Redesigning a nanobody against HigA

The target is the bacterial killer suppression protein HigA: MYGSKMAGKLQQRLMELKAAICLDDISRRPPPRCHLMTGDRDGQLSVDLKHPYRLYFIPANDPIPKTDDGSLDWCKVTEIEIIEVFDPH

The starting binder is a nanobody: QVQLQESGGGLVQAGGSLRLSCAASERLSDRYSVGWFRQAPGREREFLAQIRLSNGRKYYAESVKDRTTISRDNAKNTVYLEMNNLNADDTGIYFCAAHPILSPGLGDFEFYWGQGTQVTVSS

Folding the sequences together gives this model.
């Protein structure tokens, strides 16, 4: 059975991300607080799980959609690749 | 249905290298990426590297990218992690996982996790 082993909050965020027409559909405010990372995680995005855990991902569109000013075009990000998933072993 | 099995762990001397294997019990769909993670006692799980099966695109954590290589052998349904210049901070349990690319066209999906392999770095 697929998906049955995911933690509830993780599953919720994964379903929201999968269902979104584009990344701009995901709220940048709590509870998901979707946002771009900086520093060592530059180019990654995160959404909140249960504090203090987060789900990190990157755009999967190739090339990565950019606006004219070189910033991420949230409305054209239609696929994502998960890069960190919590597993409570 | 798919089972992932890590191998290649064990005791390694500081300054040495590791080469881990993540073998899938059957061929994974091209919609998956396979990633490597590790967890030291008392620390949070740490992402290391990931490879997308559809096109071979690799993504590395900045902290390890200078000494880490991820690769695959499609004929063996296996993804490899190599890491050089090991030190005590590299001690931990190393896991592989497979997760699909998420998009509205994706139907039901499942994440697959290995059980982990212990790597211990000694001086």
């Amino acid at each position: 059975m697929y998906g049955s082993k995911m933690a509830g909050k993780l599953q919720q965020r994964l379903m929201e991300l999968k269902a979104a027409i584009c990344l701009d559909d995901i709220s940048r405010r709590p509870p998901p607080r979707c946002h771009l990372m900086t520093g060592d995680r530059d180019g990654q995005l995160s959404v909140d799980l249960k504090h203090p855990y987060r789900l990190y991902f990157i755009p999967a569109n190739d090339p990565i959609p950019k606006t004219d000013d070189g910033s991420l075009d949230w409305c054209k990000v239609t696929e994502i690749e998960i890069i960190e998933v919590f597993d409570p072993h | 249905q798919v089972q992932l099995q890590e191998s290649g762990g064990g005791l390694v001397q500081a300054g040495g290298s590791l080469r881990l294997s993540c073998a899938a019990s059957e061929r994974l769909s091209d919609r998956y990426s396979v990633g490597w993670f590790r967890q030291a006692p008392g620390r949070e799980r740490e992402f290391l590297a990931q490879i997308r099966l559809s096109n071979g695109r690799k993504y590395y954590a900045e902290s390890v990218k200078d000494r880490t290589t991820i690769s695959r052998d499609n004929a063996k349904n296996t993804v490899y992690l190599e890491m050089n210049n090991l030190n005590a901070d590299d001690t931990g349990i190393y896991f592989c996982a497979a997760h699909p690319i998420l998009s509205p066209g994706l139907g039901d999906f499942e994440f697959y996790w290995g059980q982990g392999t212990q790597v211990t770095v000694s001086s």

The site on HigA centers on a short strand, Ile80 to Ile82, flanked by acidic Glu79 and Glu84. Nearby are a helix carrying Leu14, Leu17 and Lys18, and a loop from Ala20 to Cys22. The nanobody's CDR3 loop runs along the strand and reaches the helix, while its CDR1 and CDR2 meet the target's Glu81. Residues are numbered sequentially along each chain, without an antibody numbering scheme.

All structures and binding effects here are computed predictions, not laboratory measurements. Each design is built from, and compared with, the best so far, called the parent.

1. The first design changes three CDR3 residues: Pro104 to Trp, Phe109 to Tyr and Phe111 to Tyr. With these replacements, the binder ends up binding worse in the prediction. Pro104 only grazes HigA, whereas Trp packs against a broad patch including the target's Leu17, Leu23 and Ile80. But the pose shifts, Tyr109 leaves the target's Lys18, and Tyr111 leaves its Leu14. The bulky Trp, the added hydroxyls or both could be responsible.

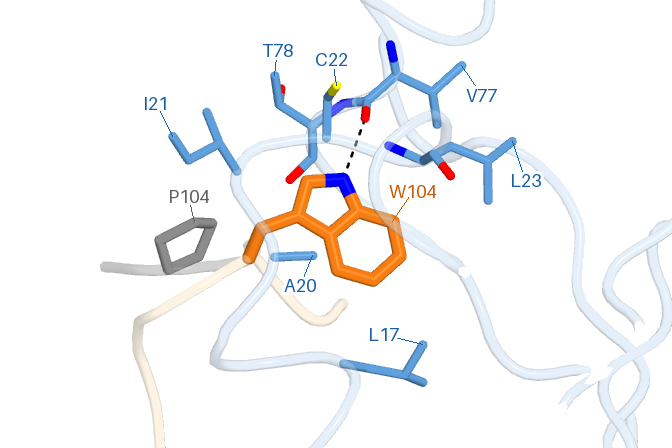
Pro104 to Trp near HigA's Leu17, Cys22 and Leu23, with the old side chain in gray, the new in orange and target residues in blue. Dashes in these pictures mark polar contacts in a single prediction; some don't hold up in repeat predictions, and the text doesn't count them.

2. Should His99 to Arg and Pro104 to Met be adopted in CDR3, the target is expected to be held more tightly. Arg99 keeps the hydrogen bond to the backbone of HigA's Ile82 and adds one to that of Ile83. Met104 settles against the target's Leu17, Ala20 to Leu23, and Thr78. It also bonds backbone to backbone with Thr78, perhaps helped by the amide hydrogen that proline lacks. Either replacement could explain the gain, and both enter the new parent.

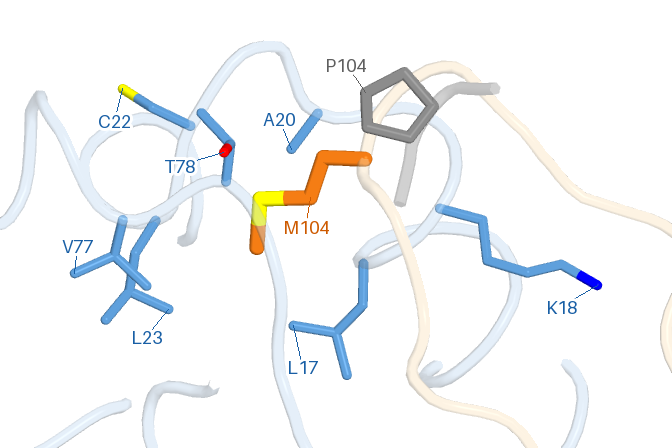
Pro104 to Met, with HigA's Leu17, Cys22, Leu23 and Thr78.

3. The design with Arg52 to His in CDR2, plus Arg99 to Val and Phe111 to Val in CDR3, is predicted to bind far less tightly than the parent. His52 still touches HigA's Glu81, but loses arginine's salt bridge to it and the hydrogen bond to the target's Ala60 backbone. Neither valine keeps a steady contact. Three side chains get shorter together, so the loss cannot be assigned to one.

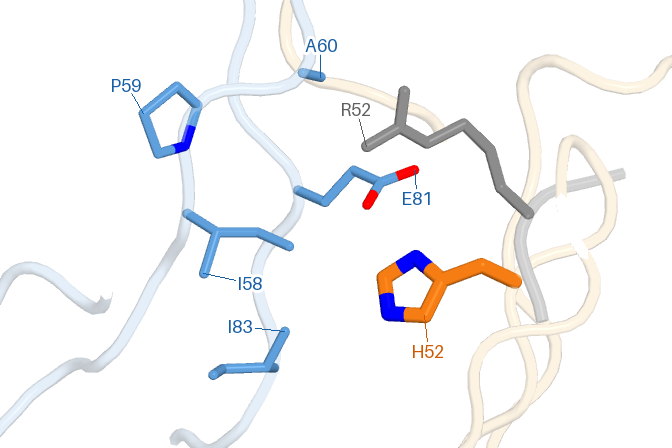
Arg52 to His, with HigA's Ala60 and Glu81.

4. As for Tyr59 to Arg in CDR2, with Arg99 to Val and Ile101 to Val in CDR3, modelled binding ends up far worse. No reliable pose emerges. In the parent, Tyr59 lies against HigA's Gln44 and Ile83, Arg99 bonds to the target's backbone, and Ile101 covers its Ala60, Glu79 and Glu81. Val99 has now appeared in two poor designs, though never alone.

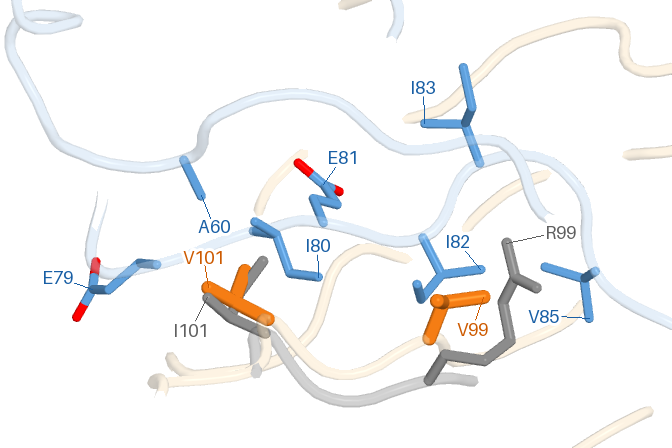
Ile101 to Val and Arg99 to Val, with HigA's Ala60 and Glu79 to Ile83.

5. If CDR2 takes Arg52 to Lys, Asn55 to Asp and Arg57 to Glu, the predicted hold is far weaker. The binder cannot be placed with confidence. The parent's Arg52 and Arg57 form salt bridges with HigA's Glu81 and Asp62, and its Asn55 sits just at the edge of Asp62. Putting two acids near that target acid plausibly causes repulsion, and lysine may not reproduce arginine's hydrogen bonds.

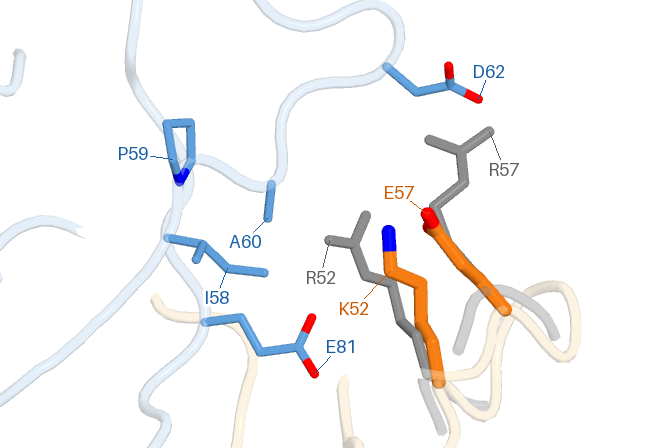
Arg52 to Lys and Arg57 to Glu, with HigA's Ala60, Asp62 and Glu81.

6. The Met104 to Leu design binds less tightly than the parent in the prediction. Leucine keeps the backbone bond to HigA's Thr78 and picks up Ile80, but loses the target's Ala20, Ile21 and Leu23. Both side chains are hydrophobic, so this single replacement points to shape: the longer, unbranched methionine seems to fit the patch more fully.

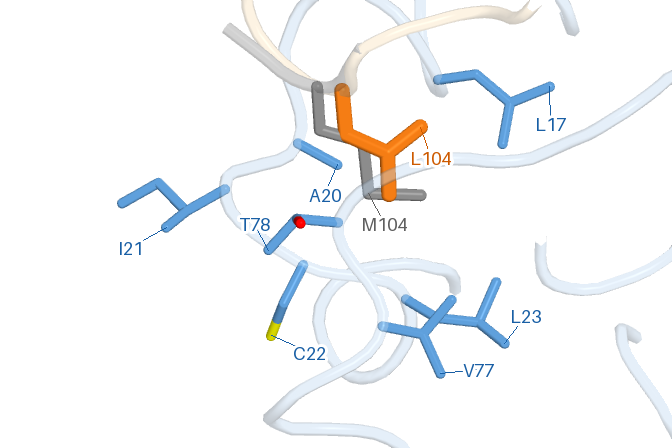
Met104 to Leu, with HigA's Leu17 and Ala20 to Leu23.

7. With Ser103 to Arg in CDR3, the binder ends up with about the same predicted binding. Serine hydrogen-bonds to HigA's Glu79, while arginine rests against it without forming a salt bridge. A few polar contacts elsewhere also drop out. An opposite charge nearby is apparently no guarantee of a gain, and the parent keeps Ser103.

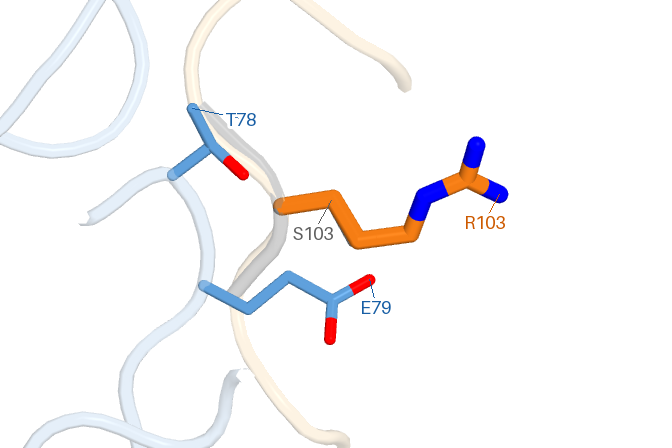
Ser103 to Arg, with HigA's Thr78 and Glu79.

8. Should Leu102 to Phe be made in CDR3, the target is expected to be held far more weakly. The backbone hydrogen bond to HigA's Ile80 survives, as does packing on that residue, but contact with Ile82 goes. The binder's Tyr59 also lets go of the target's Gln44, and a new salt bridge from the binder's Asp108 to the target's Lys18 does not compensate. The rigid ring probably fits poorly between strand and helix.

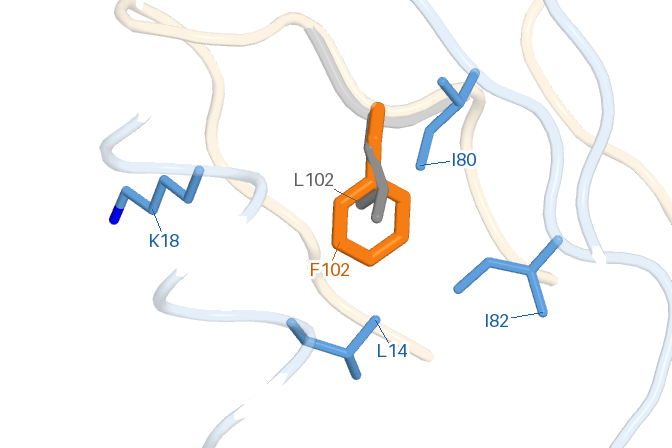
Leu102 to Phe, with HigA's Leu14, Lys18, Ile80 and Ile82.

9. The design combining Gln50 to Tyr in CDR2 and Phe111 to Tyr in CDR3 is predicted to bind far less tightly. It has no dependable pose. The parent's Gln50 hydrogen-bonds to HigA's Glu81 and the backbone of Ile82, a job that a large ring may be unable to do. Its Phe111 lies on the target's Leu14 and Ile82, where a hydroxyl could be unwelcome.

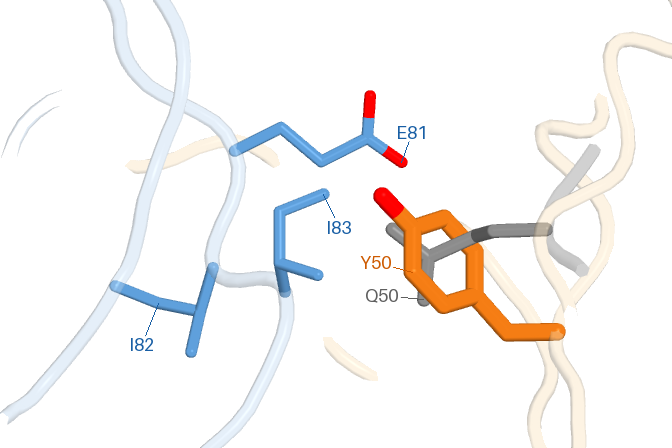
Gln50 to Tyr, with HigA's Glu81, Ile82 and Ile83.

10. As for Met104 to Glu, the binder ends up binding far worse in the model. Glutamate merely brushes HigA's Lys18 and Thr78, giving up methionine's packing and its backbone bond. The two side chains have similar reach, so the likely problem is the cost of burying a charge among hydrophobic residues.

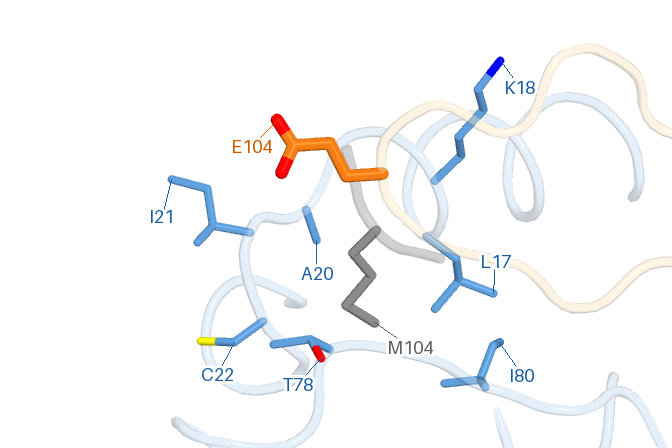
Met104 to Glu, with HigA's Leu17, Lys18, Cys22 and Thr78.

11. Should CDR3 take Gly107 to Asn, Asp108 to Pro and Phe111 to Val, the predicted hold is about equally tight. Positions 107 and 108 have little or no contact with HigA before or after. Val111 gives up the packing on the target's Leu14 and Ile82, so that contact seems dispensable, at least in this combination. This shifts suspicion in design 3 toward the two lost arginines. The parent stays.

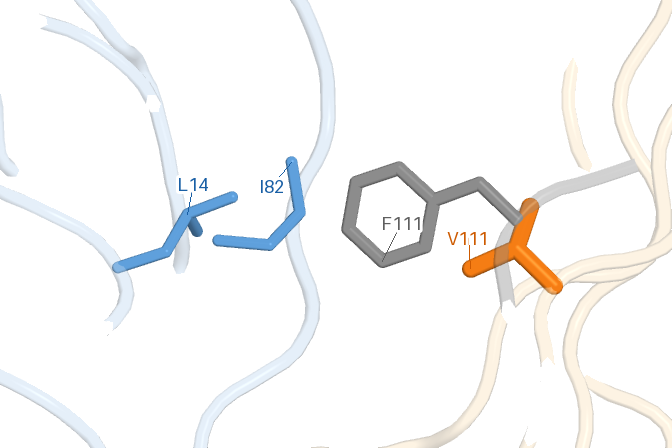
Phe111 to Val, with HigA's Leu14 and Ile82.

12. The design carrying Arg57 to Asp in CDR2, with Gly105 to Thr and Phe111 to Tyr in CDR3, has far weaker predicted binding than the parent. No convincing pose is found. Asp57 puts an acid in place of the salt bridge partner of HigA's Asp62. Gly105 bonds backbone to backbone with the target's Lys18, and a branched threonine may not suit that turn. Tyr111 again appears in a losing design, but its own share is unknown.

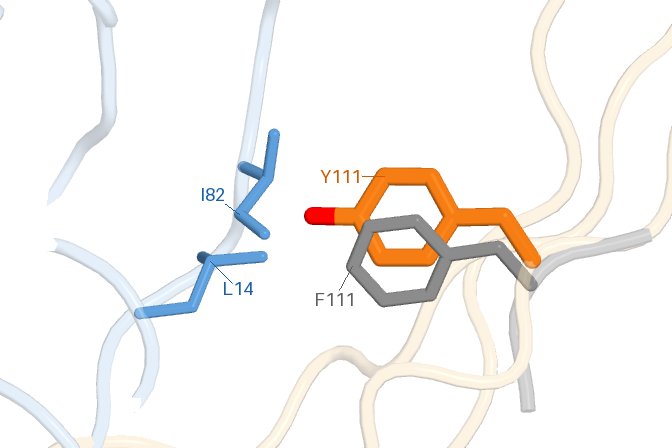
Phe111 to Tyr, laid onto the parent's pose, with HigA's Leu14 and Ile82.

13. With Arg99 to Trp and Leu102 to Lys in CDR3, modelled binding ends up far worse. The pose is too uncertain to read contacts from. Lys102 would bring a charge to where leucine packs on HigA's Ile80 and Ile82, close to the target's own positive Lys18. Trp99 could disturb arginine's backbone bonds, and this design cannot separate the two effects.

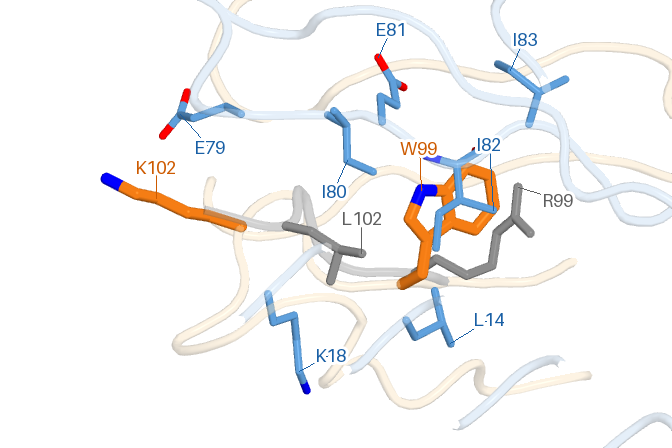
Leu102 to Lys and Arg99 to Trp, laid onto the parent's pose, with HigA's Lys18 and Ile80 to Ile83.

14. If Leu106 to Asp is adopted in CDR3, the target is predicted to be held more tightly. Both residues only skim HigA's Lys18, and the one gain elsewhere is the binder's Tyr59 packing on the target's Ile58. The contacts do little to explain the result, though shedding an exposed hydrophobic side chain might help. This design becomes the parent.

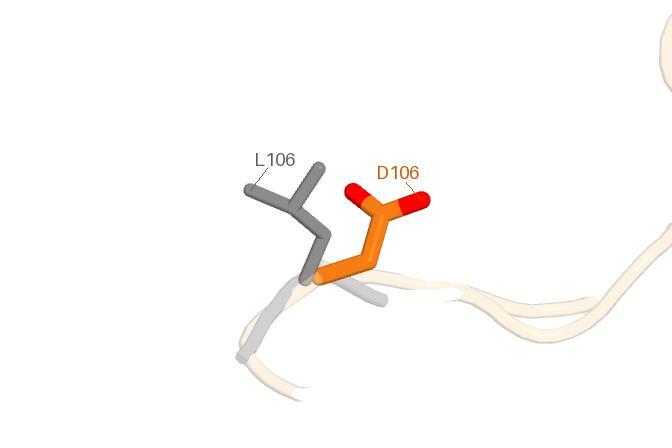
Leu106 to Asp, with no target residue close enough to be drawn.

15. The design with Arg99 to Trp, Ser103 to Thr and Asp106 to Gly in CDR3 binds more tightly than the parent in the prediction. Locally, little explains it. Trp99 keeps only the bond to the backbone of HigA's Ile82, Thr103 loses the hydrogen bond to Glu79, and Gly106 stays peripheral. Elsewhere, the binder's Arg31 gains a salt bridge with the target's Glu79, and its Phe37 and Gln50 pack on the target's Val85 and Ile83. The binder may be seating itself differently. All three replacements carry forward, and tolerance of Trp99 makes Lys102 the likelier problem in design 13.

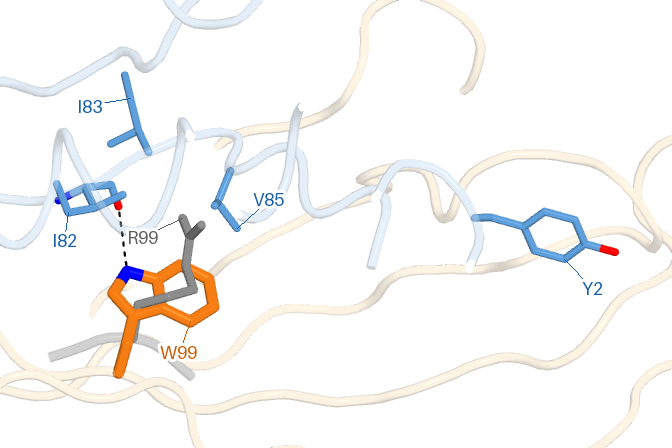
Arg99 to Trp, with HigA's Tyr2, Ile82, Ile83 and Val85.

16. As for Arg57 to Lys in CDR2, with Phe109 to Tyr and Phe111 to Glu in CDR3, predicted binding ends up far worse. Position 57 has little contact to lose in this parent. Phe109, however, spans HigA's Leu14, Lys18 and Ile82, and Tyr keeps only Ile82. Glu111 abandons the target's Val85, as does the binder's Phe37. Making this hydrophobic face more polar is the likeliest cause.

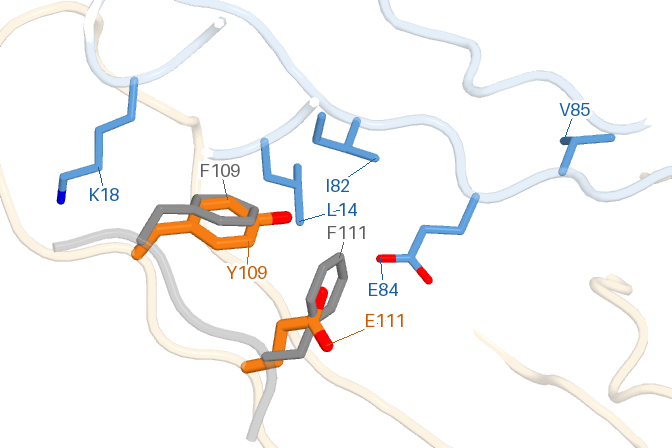
Phe109 to Tyr and Phe111 to Glu, with HigA's Leu14, Lys18, Ile82 and Val85.

The best design overall is design 15, which differs from the start by His99 to Trp, Ser103 to Thr, Pro104 to Met and Leu106 to Gly. It has a confidently modelled interface and is predicted to bind far better than the starting nanobody.

Its sequence is: QVQLQESGGGLVQAGGSLRLSCAASERLSDRYSVGWFRQAPGREREFLAQIRLSNGRKYYAESVKDRTTISRDNAKNTVYLEMNNLNADDTGIYFCAAWPILTMGGGDFEFYWGQGTQVTVSS

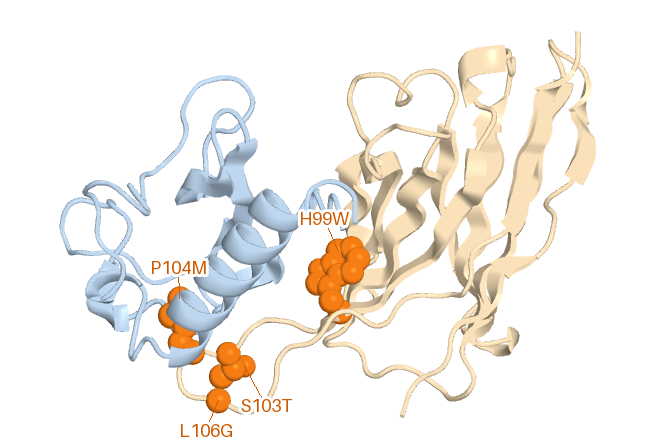
The final complex, with HigA in pale blue, the nanobody in pale orange and the side chains that differ from the start as orange spheres.

So what does HigA want? The predictions favor a CDR3 that bonds to the target's backbone at Thr78, Ile80, Ile82 and Lys18 while covering the neighboring hydrophobic surface. The clearest evidence is at binder positions 102 and 104: leucine at 102, between strand and helix, and methionine at 104, on the patch around the target's Leu17 and Leu23. Phe at 102 and Leu or Glu at 104 each lower predicted binding on their own.

Evidence from combined replacements is less direct. On the binder, it favors Arg52 facing HigA's Glu81, Gln50 and either Trp or Arg at 99 bonding to the target's backbone, glycine at 105, and phenylalanines at 109 and 111, although 111 tolerates valine in one design. Position 103 is more forgiving, and 106 does better without its leucine. The predictions argue against acids facing the target's Asp62, valine at binder position 99, and charges or added hydroxyls on the hydrophobic face of CDR3.